Tuning a nanobody against aminoalkylphosphonate N-acetyltransferase

The starting design is a 115-residue nanobody that sits against a helix and the following loop of an aminoalkylphosphonate N-acetyltransferase from Eubacteriales. All structures and outcomes here are computed rather than measured, and real binding may differ.

Target sequence: MKIRKAGPEDVESAYELICSLEESYPPHDAFRQIYLNNLKNPGILYLMCERQGRAAAFGSLHIQLLLHHCGAAAEIQELVVQPDLRGNGIGAALFSALKEEALRRGCVLLEVCCNRKRERAHRFYESCGMRRSHFKFTMNL

Starting nanobody: QLQLVESGGGLVQAGGSMRLSCAASRNTNIAVAGWHRQAPGKQRELVAKIGLYFTKYADSVKGRFTISRDNTKNTVYLQMNSLKVEDTAVYYCAAAFIGEAKLYWGQGTQVTVSS

Co-folded model of the target and the binder:
Amino acid sequence: MKIRKAGPEDVESAYELICSLEESYPPHDAFRQIYLNNLKNPGILYLMCERQGRAAAFGSLHIQLLLHHCGAAAEIQELVVQPDLRGNGIGAALFSALKEEALRRGCVLLEVCCNRKRERAHRFYESCGMRRSHFKFTMNL
Amino acid sequence: QLQLVESGGGLVQAGGSMRLSCAASRNTNIAVAGWHRQAPGKQRELVAKIGLYFTKYADSVKGRFTISRDNTKNTVYLQMNSLKVEDTAVYYCAAAFIGEAKLYWGQGTQVTVSS
């Protein structure tokens, strides 16, 4: 098992992994353009986990300087493991790699937003040392 | 233009089997595809979803339904075994294609399971 920075060649693996988690179908062209553009953003980190030459997991970290925290905050926007490879410690390893990078970059906070109905994900993040401390409010525009 | 065409629906007795097909109208690469269903008076729900390296099933169909794809024919299949009256619905296929800007849906095919 190997965790590395994702590159342009990983866009299709990232797309498949994210689609494996969602019931929706992201438009592929928009996904690809956003992915490639985000790879150029120094505040965004994409990690790929490989197992036996295949994409096993994908994770992302978005870093912002936030006035309320008086520092850099890192947010996990994606953390997804291939469904058939879950329960093998891959998610925990990828989380640790994202956390280590946030620490290396001097971030003072690591956060993630998780859908209320995804209770296994809630337990996963709590087992990784995170606390459920805030509500997210959304409005469609 | 690019369309998804479903086939294979119809009437079947409970306990029977049926295979649905969903074909793209031109040769293009399916990134992710799936089957959804909507029973009268209910919300449309995911039945099964398939990518290159994953499949996903609703709990209500696990062990009875199998999603598969034939990339040479640009076609996605749903094999439905051990059918129940509760499986009666309009079945829709959906797909995202590599390089395409939108999600595509078929028009739906009726599956009716009689006791």

Residues are numbered sequentially along each chain, not by an antibody scheme. The binder's CDR2 lies along target E16, C19 and S20, with binder K49 hydrogen-bonding to the backbone of target C19, E22 and S24. Binder V32, H36, A94 and L103 gather around target Y25, while CDR3 reaches target H28 and D29. Each variant is made from, and compared with, the best design so far, called the parent.

1. If the variant with Y53R and F54K were built, would it beat the parent at binding? Probably not; it is predicted to fall far short. In the parent, both CDR2 rings rest on target E16, and binder F54 also covers target C19 and S20. The variant cannot be placed reliably, but flexible, charged side chains seem a poor substitute for this packing, even beside a glutamate.

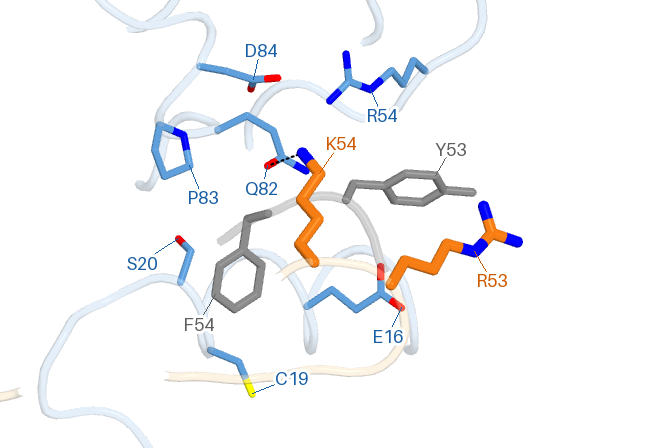
Y53R and F54K are shown with old side chains in gray and new ones in orange, near target E16, C19 and S20 in blue. Throughout, dashed lines are the polar contacts of just the one model drawn; the description keeps to bonds found in a majority of the models.

2. How do K49I and G51Y affect the favourability of binding? It drops sharply in the prediction, and no trustworthy arrangement emerges. Isoleucine cannot supply the lysine's hydrogen bonds to the target backbone, and tyrosine may crowd the spot where glycine only grazes target E16. Either mutation could be responsible.

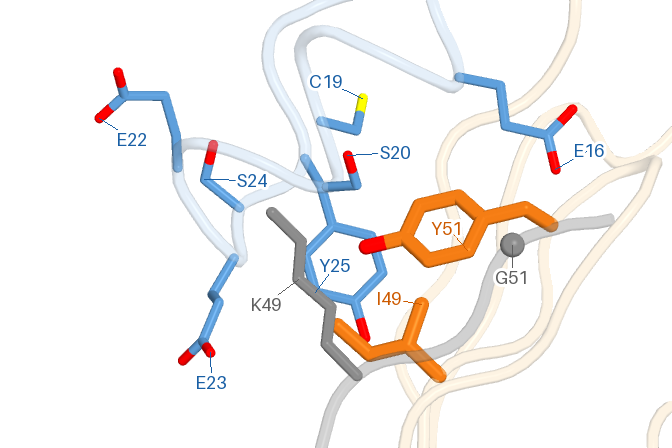
K49I and G51Y are shown with target E16, C19, E22 and S24.

3. Is the variant with F54Y and I98R a tighter or a looser binder than the parent? Looser, as modelled. It adds a hydroxyl to the ring lying on target E16, C19 and S20, and a charge where isoleucine meets target H28. Both could disturb packing, although the variant's position is too uncertain to tell.

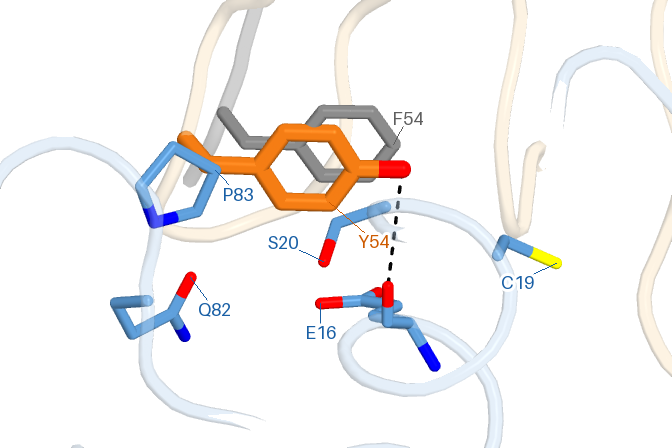
F54Y is shown with target E16, C19, S20 and P83.

4. Would A101S with L103P be a step backward? No, it is a predicted step forward, and this variant becomes the parent. Serine, like alanine, only brushes target P27 and D29. Proline keeps the leucine's contact with target Y25, which now also hydrogen-bonds to the backbone of binder G34 and meets binder W105. The compact proline may let the tyrosine settle in better, though its effect cannot be separated from the serine's.

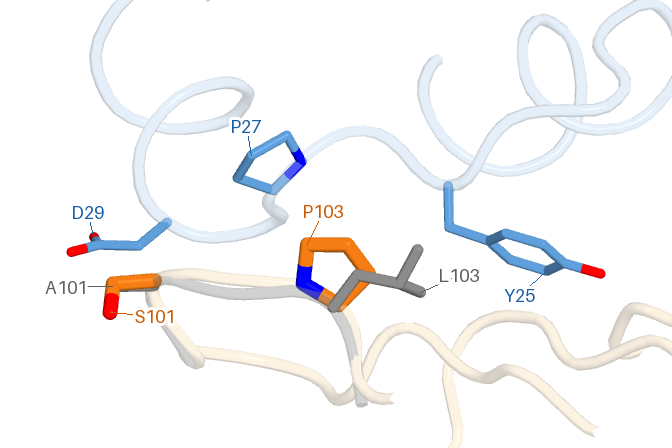
A101S and L103P are shown with target Y25, P27 and D29.

5. What does G51Q do to the strength of the complex? It is expected to weaken it. Where glycine makes almost no contact, glutamine hydrogen-bonds to target E16 and S20 and leans on target C19. However, binder K49 loses its hold on target S24 and Y25, and binder F54 leaves target C19. The new side chain may cost its neighbours more than it contributes.

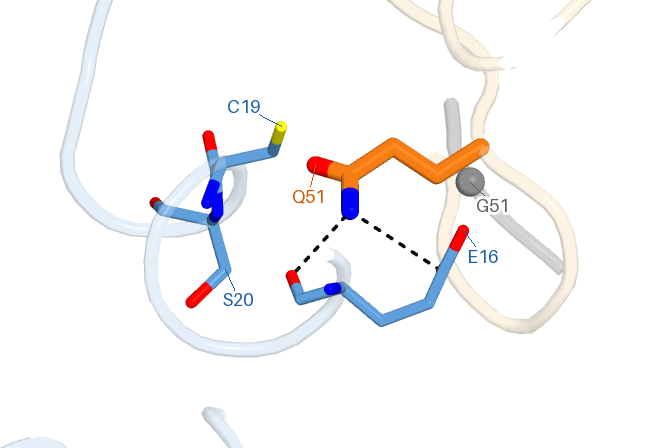
G51Q is shown with target E16, C19 and S20.

6. How do A33G and G99Y rate as a change to binding? Neutral, by prediction, so the parent stays. Binder position 33 remains at the fringe of target Y25. The new tyrosine keeps the backbone hydrogen bond to target H28 and adds packing against target H28 and R32, but binder G34 loses its bond to target Y25. Gain and loss may cancel.

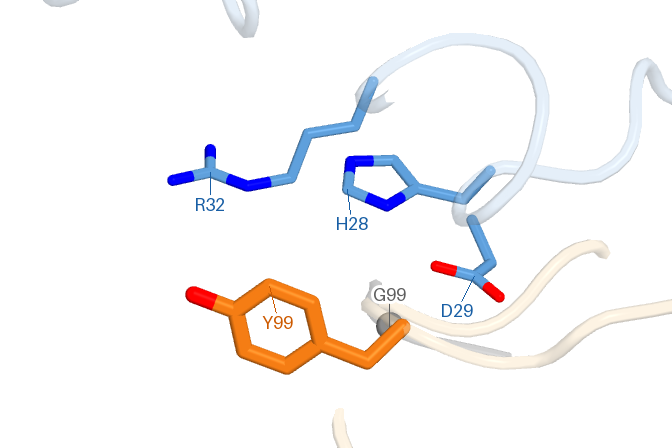
G99Y is shown with target H28, D29 and R32.

7. Would a variant carrying G34N and A95I outdo the parent? Probably not; its computed binding is far worse. Both original residues are small and lie near target Y25, which bonds to the glycine's backbone. Larger side chains might crowd that pocket or strain the nanobody's fold, but there is no dependable structure to check.

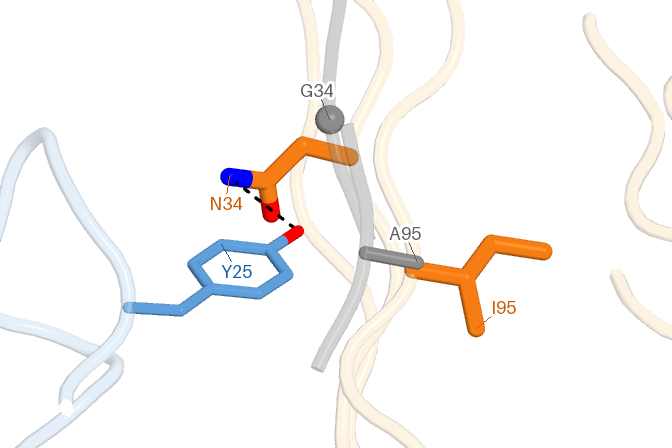
G34N and A95I are shown with target Y25.

8. How does binding respond to K49R with Y53N? It is predicted to become less favourable. Arginine preserves the lysine's hydrogen bonds and adds packing on target C19 and E23. Asparagine keeps the tyrosine's contacts and adds hydrogen bonds to target E16 and R54. Binder F54 does slip off target C19, but the contacts do not readily explain the decline.

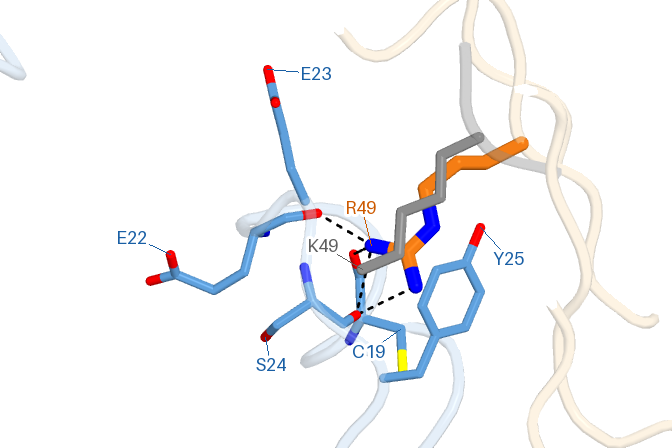
K49R is shown with target C19, E22, E23, S24 and Y25.

9. Do I98F and G99E make a tighter or a looser binder? Neither; predicted affinity roughly matches the parent's, and they are not kept. Phenylalanine rests on target H28 as isoleucine does, while binder positions 99 and 100 lose their backbone bonds along target H28 and D29. New packing, of binder L52 on target E16 and binder A96 on target Y25, may compensate.

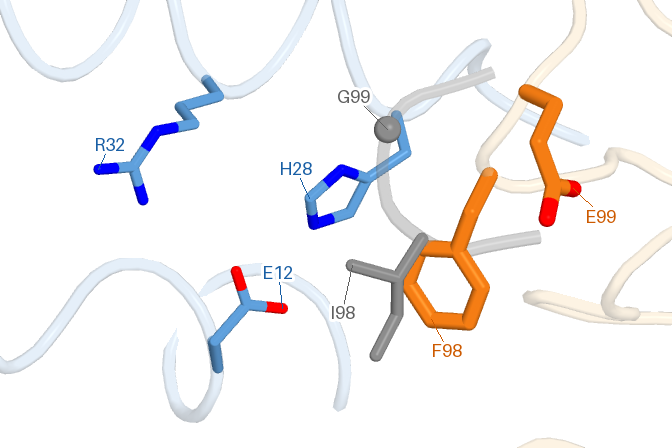
I98F and G99E are shown with target E12, H28 and R32.

10. Would Y53L set this binder back? No, modelled binding improves, and the mutation is carried forward. The tyrosine engages only target E16. Leucine retains that contact, fits against target S13 and A55, and adds a backbone hydrogen bond to target Q82. Nearby, binder K56 gains a bond to the backbone of target S20, although binder F54 leaves target C19. A smaller nonpolar side chain apparently seats CDR2 better.

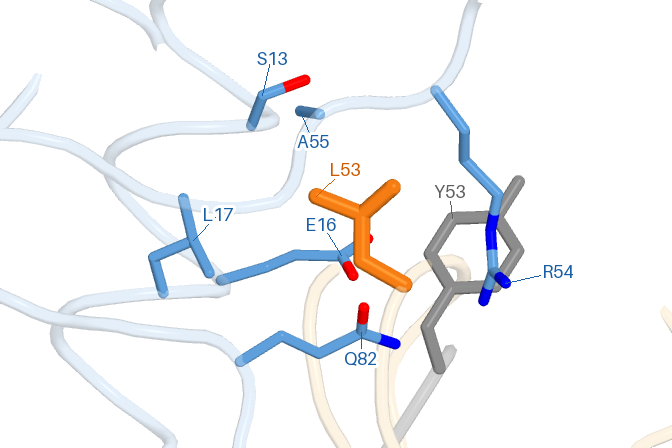
Y53L is shown with target S13, E16, A55 and Q82.

11. What do I98T and G99R do to the strength of the complex? Nothing notable in the prediction, so the parent stands. Threonine still touches target H28 but gives up target E12. Arginine keeps the backbone bond to target H28 and lies against target R32, where repulsion between like charges may offset the added packing.

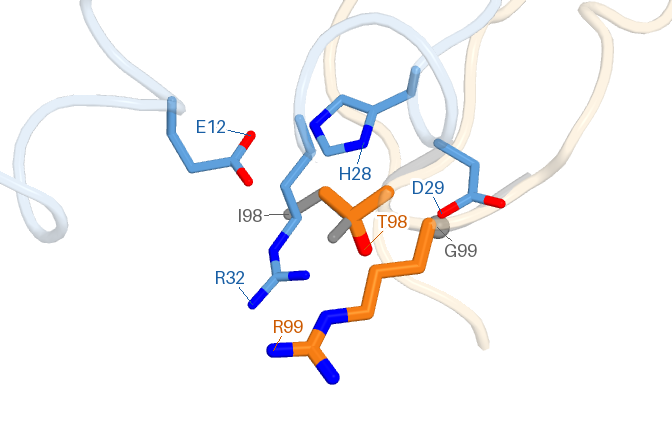
I98T and G99R are shown with target E12, H28 and R32.

12. How should S101H be rated? Most likely neutral for computed binding, and it is not carried forward. Serine scarcely reaches target P27 and D29, whereas histidine hydrogen-bonds to that aspartate. At the edge of an interface, such a bond may be worth little more than the bonds to water it replaces.

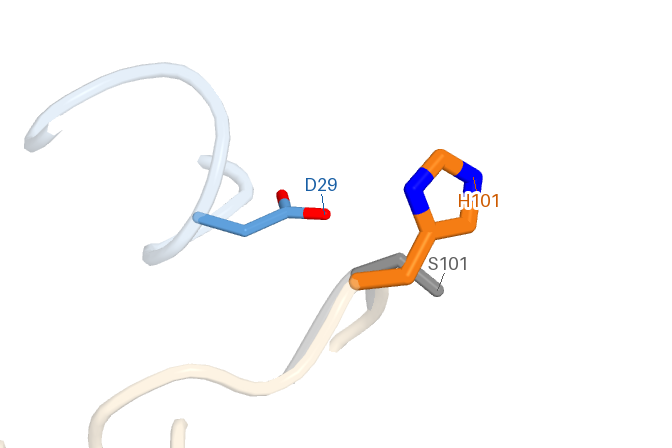
S101H is shown with target D29.

13. Supposing F54T and F97S were made, would the variant beat the parent? Probably not; it is expected to bind less well. Binder F54 lies against target E16, S20 and P83. Threonine hydrogen-bonds to target E16 and shifts toward target L17 and Q82, while binder L53 loses target S13 and A55. Binder position 97 hardly meets target H28 either way, so the ring lost at 54 is the likelier cause, though this is not isolated.

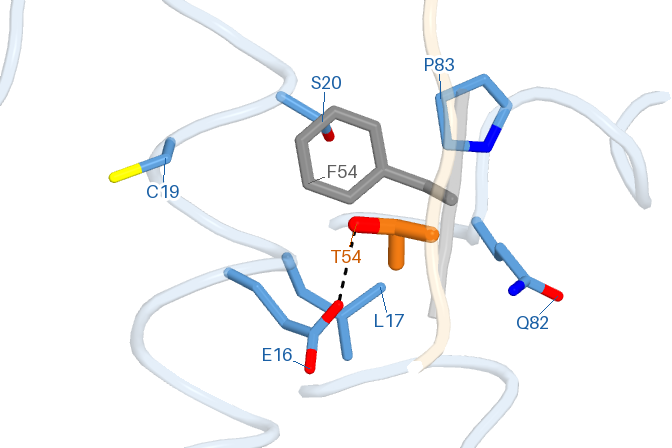
F54T is shown with target E16, L17, S20, Q82 and P83.

14. How is the favourability of binding affected by P103V? It goes down, as modelled. Valine contacts target Y25 just as proline does, and CDR2 gains some contacts while binder L53 loses target A55. These shifts offer no clear explanation; perhaps a branched side chain suits the local backbone shape less well.

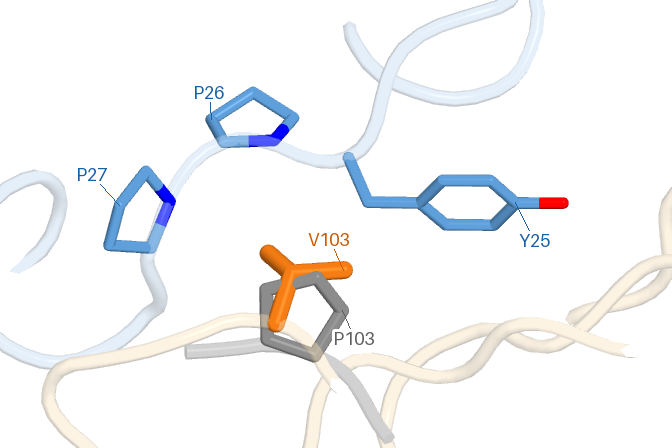
P103V is shown with target Y25, P26 and P27.

15. Would L52R with P103G be a step backward? No, predicted binding improves, making this the new parent. Leucine offers only a backbone bond to target E16. Arginine keeps it and adds a salt bridge to that glutamate, a hydrogen bond to target S13 and a backbone bond to target R54. Glycine trades the proline's packing for a backbone-to-backbone hydrogen bond with target Y25. Either mutation, or both, may account for the gain.

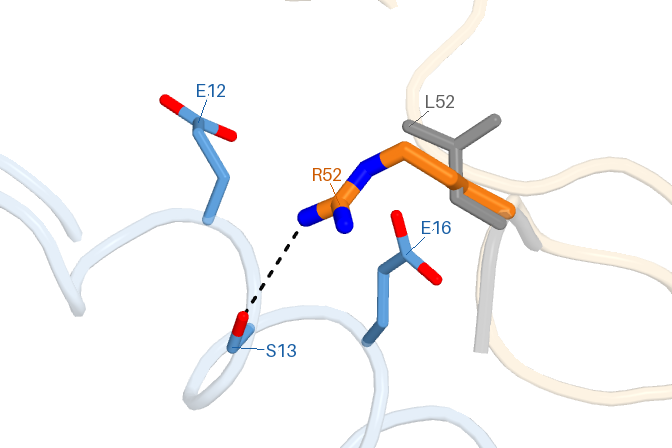
L52R is shown with target E12, S13 and E16.

16. Relative to the parent, is the V32Y variant tighter or looser? Looser, by prediction. Valine nestles among target Y15, E16, C19 and Y25, and tyrosine loses both aromatic partners. Binder R52 also loses its salt bridge and its bond to target R54, and binder K49 lets go of target S24. The ring is probably too large for this space and displaces CDR2.

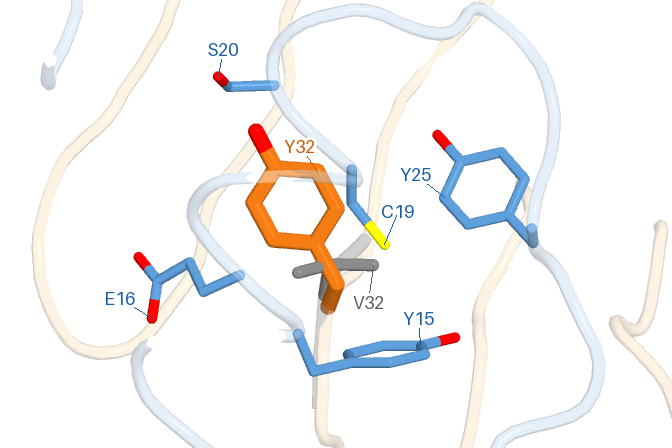
V32Y is shown with target Y15, E16, C19 and Y25.

The best design overall is variant 15, which differs from the start by L52R, Y53L, A101S and L103G. It is predicted to bind far better than the start, with a confidently modelled interface.

Final nanobody: QLQLVESGGGLVQAGGSMRLSCAASRNTNIAVAGWHRQAPGKQRELVAKIGRLFTKYADSVKGRFTISRDNTKNTVYLQMNSLKVEDTAVYYCAAAFIGESKGYWGQGTQVTVSS

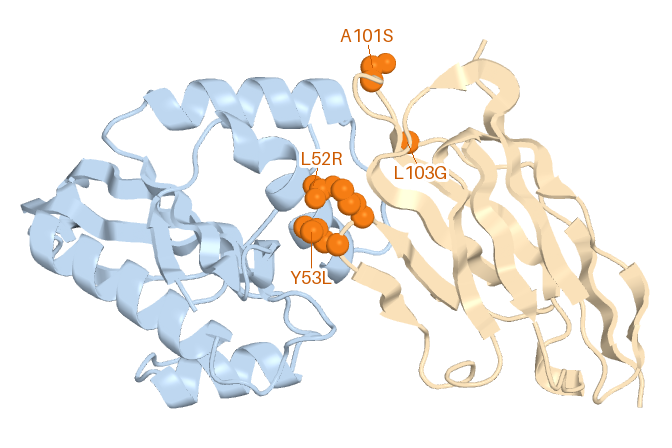
The whole final complex is shown with the target in pale blue, the binder in pale orange and the side chains that differ from the start as orange spheres.

Against this target, the predictions favour a binder that fits closely around Y25 and along the helix bearing E16. Target Y25 is best served by a compact V32, a small G34 and the framework residues H36 and W105 on the binder. At binder position 103, designs with glycine or proline fare better than those with leucine or valine.

Along the helix, the favoured binder has K49 to hydrogen-bond with the target backbone, R52 to pair with target E16, and nonpolar L53 and F54 for packing. Binder positions 98 to 101 accept varied side chains, but extra contacts there bring no evident predicted gain. The predictions argue against added bulk at binder positions 32 and 51 and, less certainly because those mutations come in pairs, against enlarging 34 and 95, replacing K49, or putting polar or charged side chains at 53 and 54.